Interviewer: The target is probable N-acetyltransferase 14 from Micavibrio aeruginosavorus.

Target sequence: MAEISVEIVAYGTPLYDSVTDLRRAILRAPLGLDFTQEELAAEIADVHFAALAGGEVVGTLLLHPINRTTVQLKRMAVAERAQKQGIGRVLVLAAENYARKNNVQTITMHARETARGFYESLGYVIDGDPFDEQNIPHIVMFKTI

Starting minibinder: MKEALTDEELEEALARAREEFEREFSRKEPTPEEIEKFMRRLRRSIRPDLPMDQRYRILKFYEFVQRFVERKRRQ

Co-folded model of the target and the binder:
């Protein structure tokens, strides 16, 4: 198994394009959708993380700034071949360390209901009632870090 | 490694970007592709390790772009 590293990805670079390809394959292609140019443009302020195994992107997420102390964790995607190897946990922990170092106090998310147990194991708690997003059940979760 | 911009340096860069955006699209509605290309150029002109407390200012610039497009569609 190649060692897993996590890097922050600069917007609009070749690595960003690789991360976007992974997000597209995991999050949008199964729904028959793509990311619009408007959605990609909206990411200008976001902090993108890439999990790399042997130089290959195997996972990603981003932190979207809400205000000076709150960010939203979005767009978690792990390559099918790399699932169940703790990539998601490594990504979330790296994002939390970055956020804490940058004076963020709260991370929030719209978690798929099927991922609720994963985020609960990392200390996230439910906030509110389930709702549908892209025809998939979601729930708001947050953590004070 | 990293070197943070001062808040003043960031605001100056965003003010210049706003003027450039308005000038470039003064006579035509930008397409989604043109907007993405502009955003890519802007982000490249700013350091890749921008601190989180400055990133929300960049988000406000994108909100300006969205309002600009809405105004153009009504003209």
């Amino acid at each position: 198994m190649a060692e897993i590293s996590v890097e922050i990805v600069a917007y609009g670079t070749p690595l960003y394009d690789s991360v976007t390809d992974l997000r597209r394959a995991i999050l949008r292609a199964p729904l028959g959708l793509d990311f619009t140019q408007e959605e990609l443009a909206a990411e200008i302020a976001d902090v993108h993380f890439a999990a790399l195994a042997g130089g290959e992107v195997v996972g990603t997420l981003l932190l979207h700034p809400i205000n000076r102390t709150t960010v939203q964790l979005k767009r978690m995607a792990v390559a099918e071949r790399a699932q169940k190897q703790g990539i998601g946990r490594v990504l979330v922990l790296a994002a939390e360390n970055y956020a804490r170092k940058n004076n963020v106090q709260t991370i929030t998310m719209h978690a798929r209901e099927t991922a609720r147990g994963f985020y609960e194991s990392l200390g996230y708690v439910i906030d509110g009632d389930p709702f549908d997003e892209q025809n998939i059940p979601h729930i708001v979760m947050f953590k004070t870090i | 490694m990293k070197e943070a911009l001062t808040d003043e340096e960031l605001e100056e860069a965003l003010a210049r970007a706003r003027e450039e955006f308005e000038r470039e699209f003064s006579r035509k509605e930008p397409t989604p592709e043109e907007i993405e290309k502009f955003m890519r150029r802007l982000r490249r002109s700013i350091r890749p390790d921008l601190p989180m407390d400055q990133r929300y200012r960049i988000l406000k610039f994108y909100e300006f772009v969205q309002r600009f497009v809405e105004r153009k569609r009504r003209q």

Designer: All structures and binding outcomes here are predicted, not measured.

Interviewer: The first design combines I35G, R40E and R55V. Binder Ile35 has no steady contact, Arg40 touches target Tyr11, and Arg55 lies against target Ala45 and Val47, hydrogen-bonding to the backbone of Ala45 and Asp46. Is predicted binding preserved, improved or reduced?

Designer: Sharply reduced, with no reliable placement on the target. Valine cannot make those side-chain hydrogen bonds and glycine may loosen the helix, but neither is isolated. The starting design remains the reference.

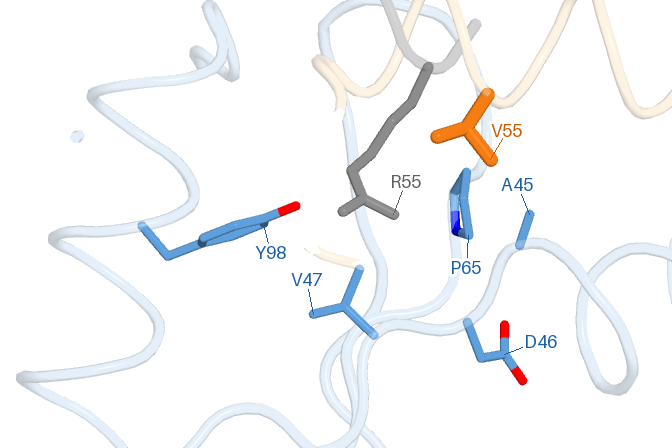
R55V is shown near target Ala45, Asp46 and Val47, with the old side chain gray, the new one orange and target residues blue. The close-ups each come from a single predicted structure, whose polar contacts are dashed; the text goes by what most predictions agree on, which may be fewer bonds.

Interviewer: Next come M39I, R55E and L59M. Binder Met39 touches target Ile44, Arg55 meets the Ala45 to Val47 stretch, and Leu59 touches target His64. Is this a predicted improvement?

Designer: No, a large regression, and the complex becomes uncertain. Glutamate cannot donate hydrogen bonds to backbone carbonyls and may be repelled by target Asp46, though the other replacements could contribute.

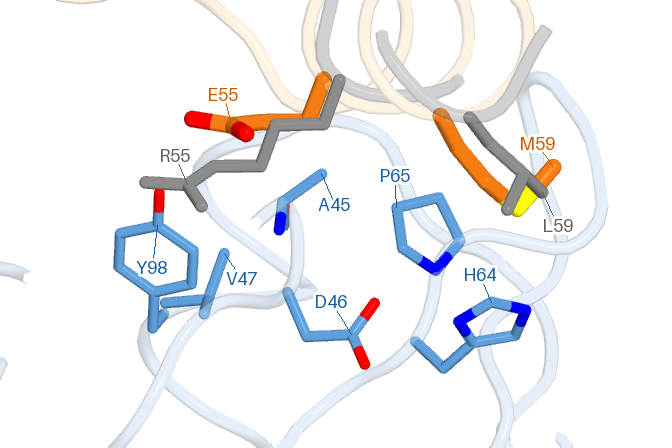
R55E and L59M are shown with target Ala45, Asp46, Val47 and His64.

Interviewer: Binder Arg43, in the second helix, rests on target Tyr11 and Ile44 and hydrogen-bonds to the latter's backbone. Does R43I weaken predicted binding?

Designer: Yes, it does, leaving no dependable binding mode. Isoleucine is shorter and nonpolar, so this site probably needs arginine's reach or its polar tip.

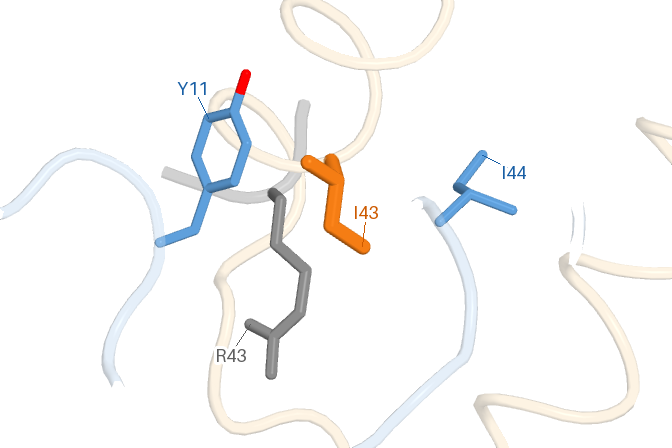
R43I is shown with target Tyr11 and Ile44.

Interviewer: Binder Arg40 leans on target Tyr11. Is predicted binding diminished in the R40D variant?

Designer: No, it is essentially undiminished. Asp40 hydrogen-bonds to Tyr11, while binder Ile46 and Pro48 pick up target Ile44 and Ala10. Some backbone hydrogen bonds shift or disappear, so gains and losses may cancel. The reference keeps arginine.

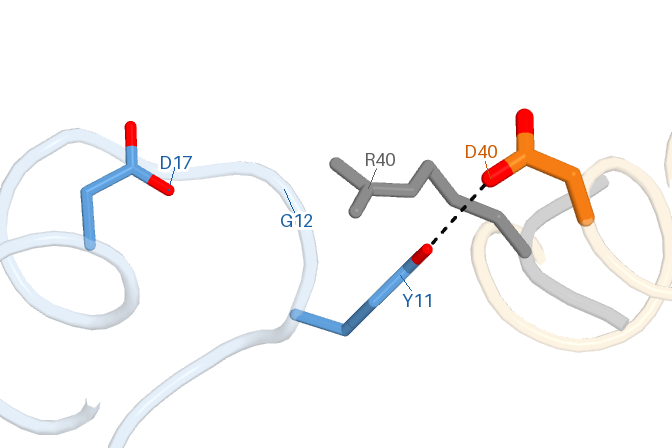
R40D is shown with target Tyr11, Gly12 and Asp17.

Interviewer: Now take I35R, Y56M and R73Y. Binder Ile35 and Arg73 have no lasting contacts, and Tyr56 grazes target Pro65 and Arg68. Is binding expected to hold, rise or fall?

Designer: It falls steeply, with no convincing complex. So little direct contact does not explain that. The binder's own fold might be disturbed.

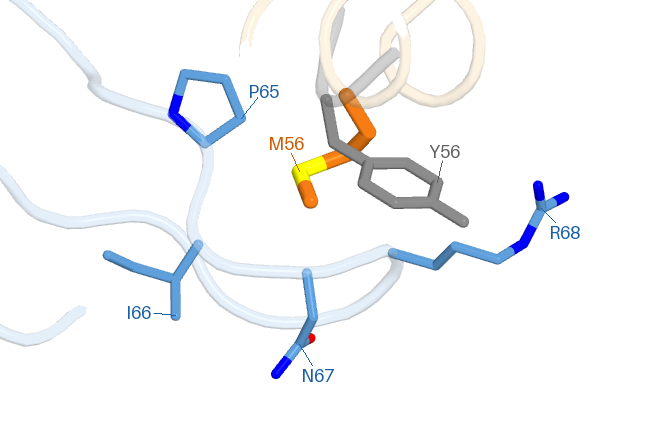
Y56M is shown with target Pro65, Ile66, Asn67 and Arg68.

Interviewer: Binder Ile58, in the third helix, sits against target Ala45. Does I58S improve modelled binding?

Designer: No, it is a major regression, and the binder finds no clear position. Small, polar serine probably leaves a hydrophobic patch uncovered.

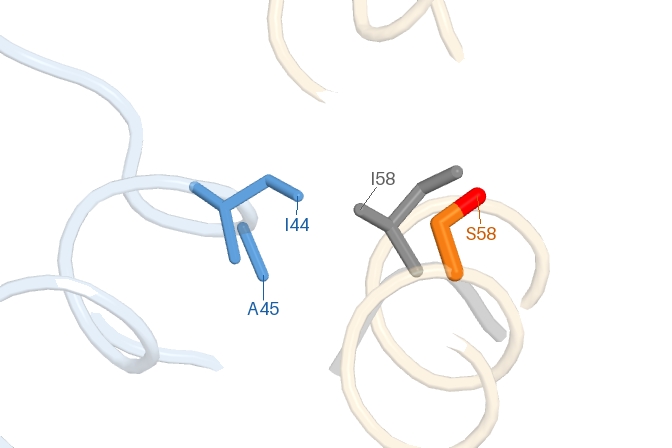
I58S is shown with target Ile44 and Ala45.

Interviewer: Binder Glu3 lies in a loop without steady target contact. Does E3K weaken binding?

Designer: No, predicted binding looks unaffected, and the reference stands. Lys3 also stays clear of the target. Some distant contacts drop out, including binder Tyr62's hydrogen bond to the target Glu38 backbone, which suggests they are dispensable.

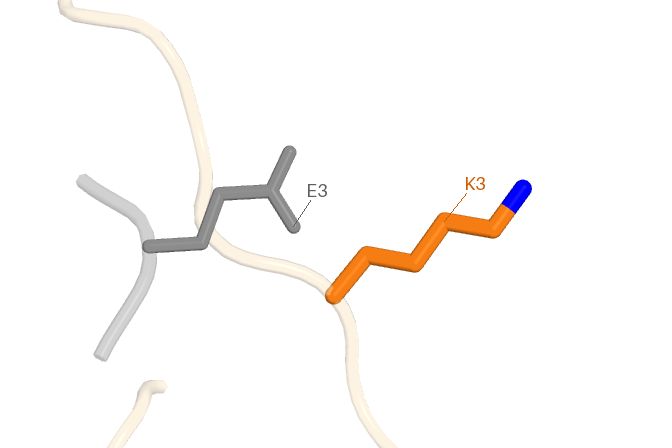
E3K is shown with the old binder overlaid on the new pose and no target residue near enough to draw.

Interviewer: Besides that hydrogen bond, binder Tyr62 covers target Ala41 and Ala42. Is predicted binding diminished with Y62E?

Designer: Yes, greatly, and no trustworthy arrangement emerges. Glutamate likely covers the alanines poorly, and it brings negative charge near target Glu38 and Glu43.

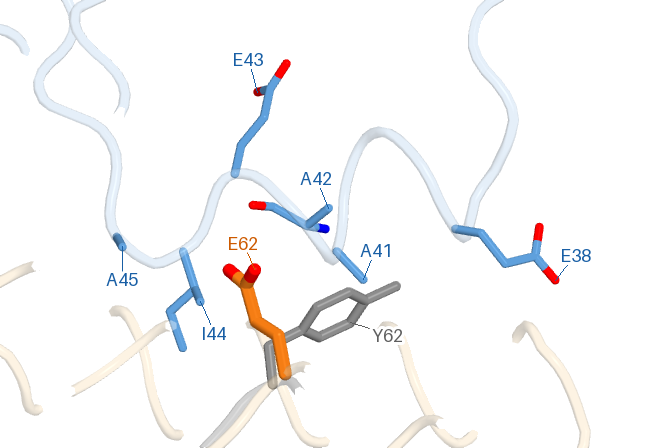
Y62E is shown with target Glu38, Ala41, Ala42 and Glu43.

Interviewer: Consider E33Y, M52K and Y56I. Binder Glu33 touches target Gln37, Met52 nestles among target Val47, Pro65, Val71 and Asn102, and Tyr56 skims Pro65 and Arg68. Is predicted binding preserved, improved or reduced?

Designer: Heavily reduced, with the docking unresolved. Putting a charged lysine in methionine's mostly hydrophobic pocket is a plausible cause, but the replacements cannot be separated.

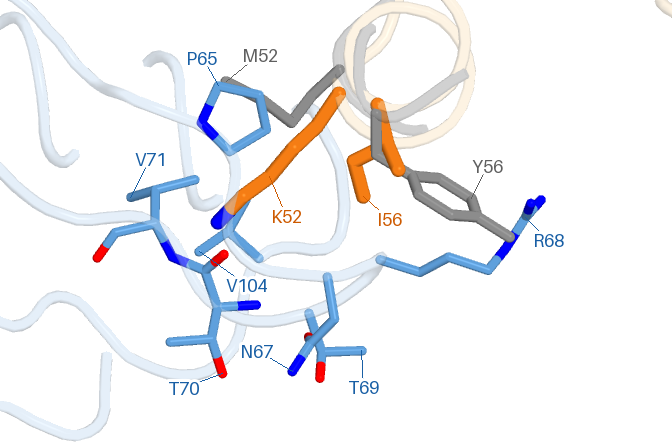
M52K and Y56I are overlaid on the earlier pose, with target Pro65, Arg68, Val71 and Val104.

Interviewer: What about R55H with Y62H? Binder Arg55 bonds to the target backbone at Ala45 and Asp46, and Tyr62 meets target Glu38, Ala41 and Ala42. Is this a predicted improvement?

Designer: Yes, an improvement, and it becomes the reference. His55 keeps the Ala45 hydrogen bond and the packing on Ala45 and Val47, while His62 retains only Ala42. Binder Met39 gains target Tyr11 and the Leu50 backbone bonds to target Tyr98, although Arg43 loses its hydrogen bond. Compact rings that can still donate hydrogen bonds may let the helix seat better, but neither earns the credit alone.

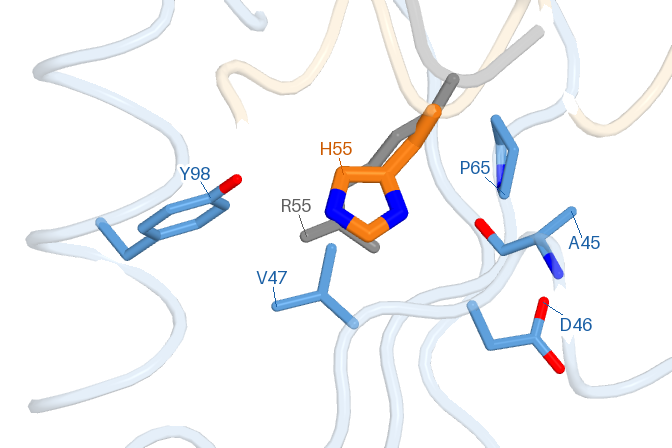
R55H is shown with target Ala45, Asp46 and Val47.

Interviewer: On that reference come H55Y, Y56T and R57W. Binder His55 bonds to target Ala45, Tyr56 now lies against target Pro65, Asn67 and Arg68, and Arg57 is near the like-charged Arg68. Do these weaken predicted binding?

Designer: Yes, severely, and no credible complex forms. Any relief from charge repulsion is apparently outweighed. Tyrosine may be too long for position 55, or threonine too small for position 56.

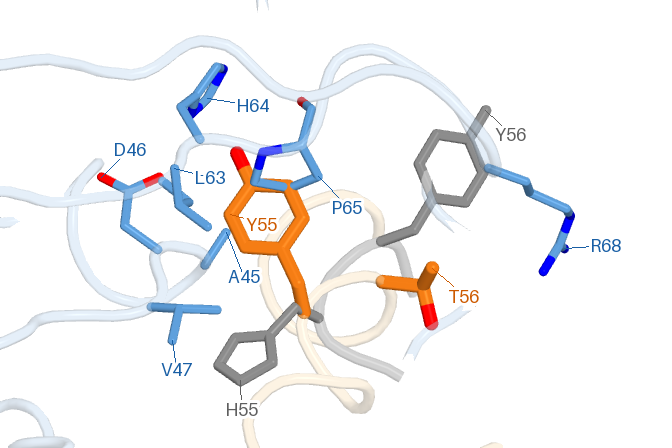
H55Y and Y56T are overlaid on the earlier pose, with target Ala45, Val47, Pro65 and Arg68.

Interviewer: Binder Leu50, in a loop, hydrogen-bonds through its backbone to target Tyr98. Is predicted binding diminished with L50K?

Designer: Yes, drastically, leaving the binder's placement uncertain. Lysine has the same backbone, so that contact does not explain it. Leucine may hold the loop in shape.

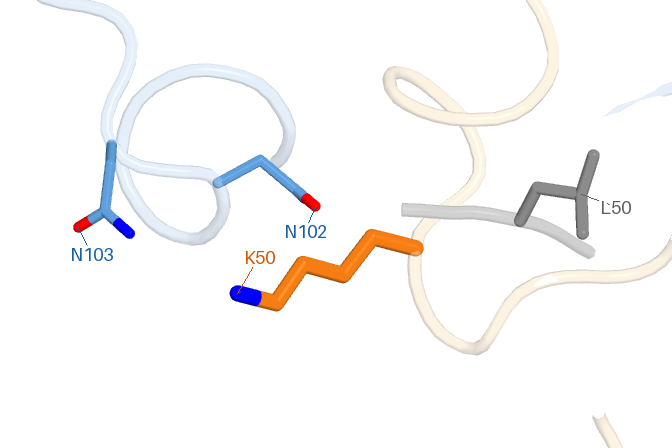
L50K is overlaid on the earlier pose, with target Asn102 and Asn103.

Interviewer: In this reference, binder Ile58 touches target Ile44 and Ala45. Is predicted binding preserved, improved or reduced following I58L?

Designer: Greatly improved, making this the new reference. Leu58 touches the same residues, while binder Arg40 regains target Tyr11 and His55 adds a hydrogen bond to the target Asp46 backbone. Leucine stays hydrophobic, unlike serine, but branches farther from the backbone and favors helices, so it probably fits more comfortably.

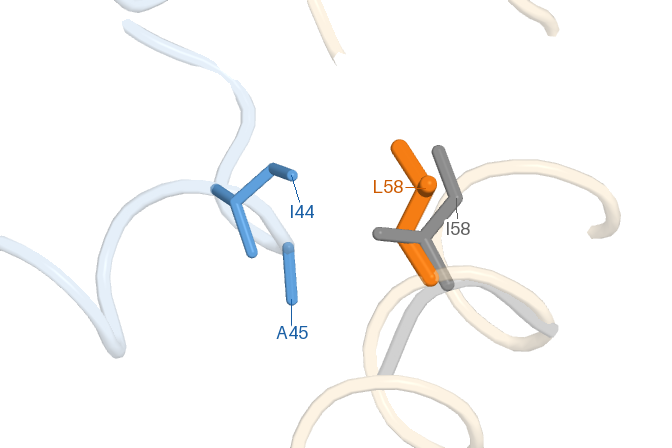
I58L is shown with target Ile44 and Ala45.

Interviewer: Binder Glu33 rests against target Gln37. Does E33K improve predicted binding?

Designer: No, it is neither better nor worse, so glutamate stays. Lys33 only brushes Gln37, suggesting that this side chain contributes little.

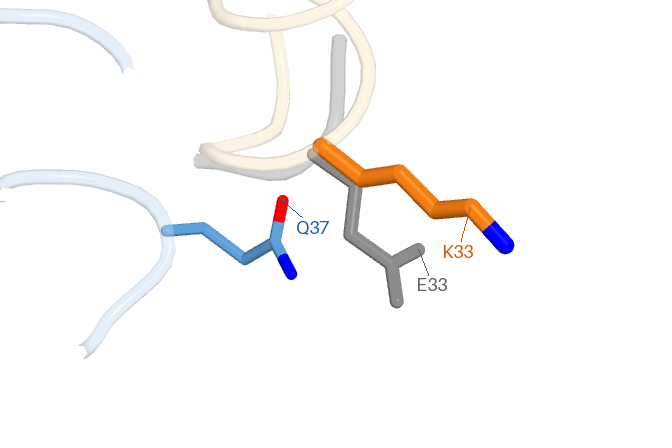
E33K is shown with target Gln37.

Interviewer: Take H55F with L58N. Binder His55 bonds to the target backbone at Ala45 and Asp46 and touches Val47, while Leu58 covers target Ile44 and Ala45. Does the pair weaken modelled binding?

Designer: Yes, by a wide margin, with no well-defined complex. Phenylalanine cannot make those hydrogen bonds, and asparagine is polar, like the earlier serine. Either or both could be responsible.

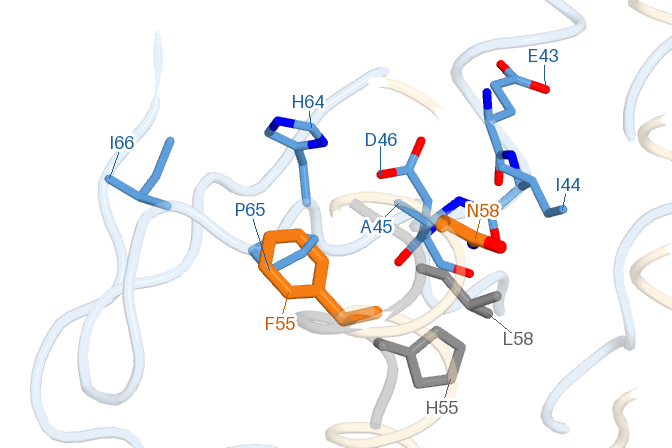
H55F and L58N are overlaid on the earlier pose, with target Ile44, Ala45 and Asp46.

Interviewer: Now consider E36L, P51S and L59V. Binder Glu36 touches target Leu40 and Ala41, Pro51 grazes target Tyr98 and Asn102, and Leu59 meets target Ala45 and Pro65. Is predicted binding diminished?

Designer: No, it is enhanced, and these replacements are kept. Leu36 spans target Gln37, Leu40 and Ala41, while Ser51 and Val59 keep their predecessors' contacts. Binder Met52 gains target Val104 and the Glu33 backbone bonds to Gln37, though hydrogen bonds from Met52 to Tyr98 and His55 to Asp46 go. Leucine plausibly suits that nonpolar patch better than glutamate, but its share is not isolated.

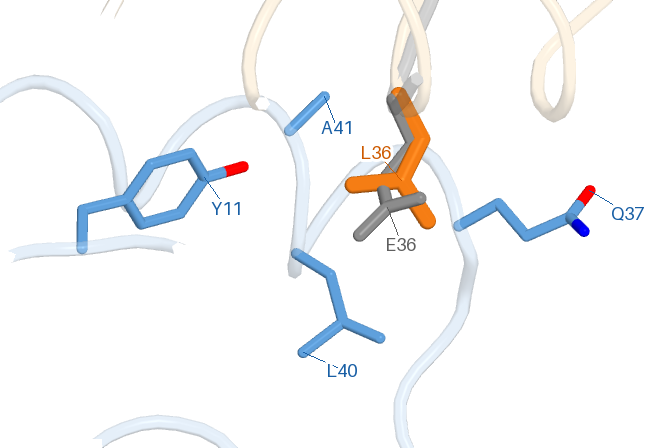
E36L is shown with target Gln37, Leu40 and Ala41.

Interviewer: Which design is best overall?

Designer: This last one, carrying E36L, P51S, R55H, I58L, L59V and Y62H. It is predicted to bind far better than the start, with a confidently modelled interface.

Final sequence: MKEALTDEELEEALARAREEFEREFSRKEPTPEEILKFMRRLRRSIRPDLSMDQHYRLVKFHEFVQRFVERKRRQ

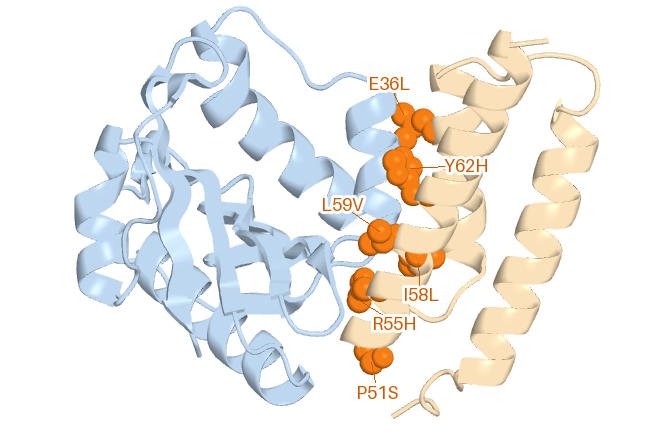
The final complex shows the target in pale blue, the binder in pale orange and the side chains that differ from the start as orange spheres.

Interviewer: What does this target want from a binder?

Designer: The predictions favor hydrophobic cover for the target's Leu40 to Ala45 stretch, supplied by binder Leu36, Met39, Leu58 and Val59, with leucine at 58 the clearest single gain. Binder Met52 fills the pocket around target Val47, Pro65, Val71 and Val104, and Tyr56 lies along target Pro65 to Asn67. Position 55 appears to want a hydrogen-bond donor that fits the target backbone at Ala45, such as histidine, and position 62 a ring over target Ala42. The models also favor keeping binder Arg43 against target Tyr11 and Ile44, and Leu50 in the loop.

Binder positions 3, 33 and 40 tolerate charge reversal, although Arg40 forms a salt bridge with target Asp17 in the final model. The predictions argue against a small polar residue at 58, glutamate at 62, lysine at 50 and isoleucine at 43. More tentatively, since they appear only in combinations, they disfavor lysine at 52 and valine, glutamate, tyrosine or phenylalanine at 55.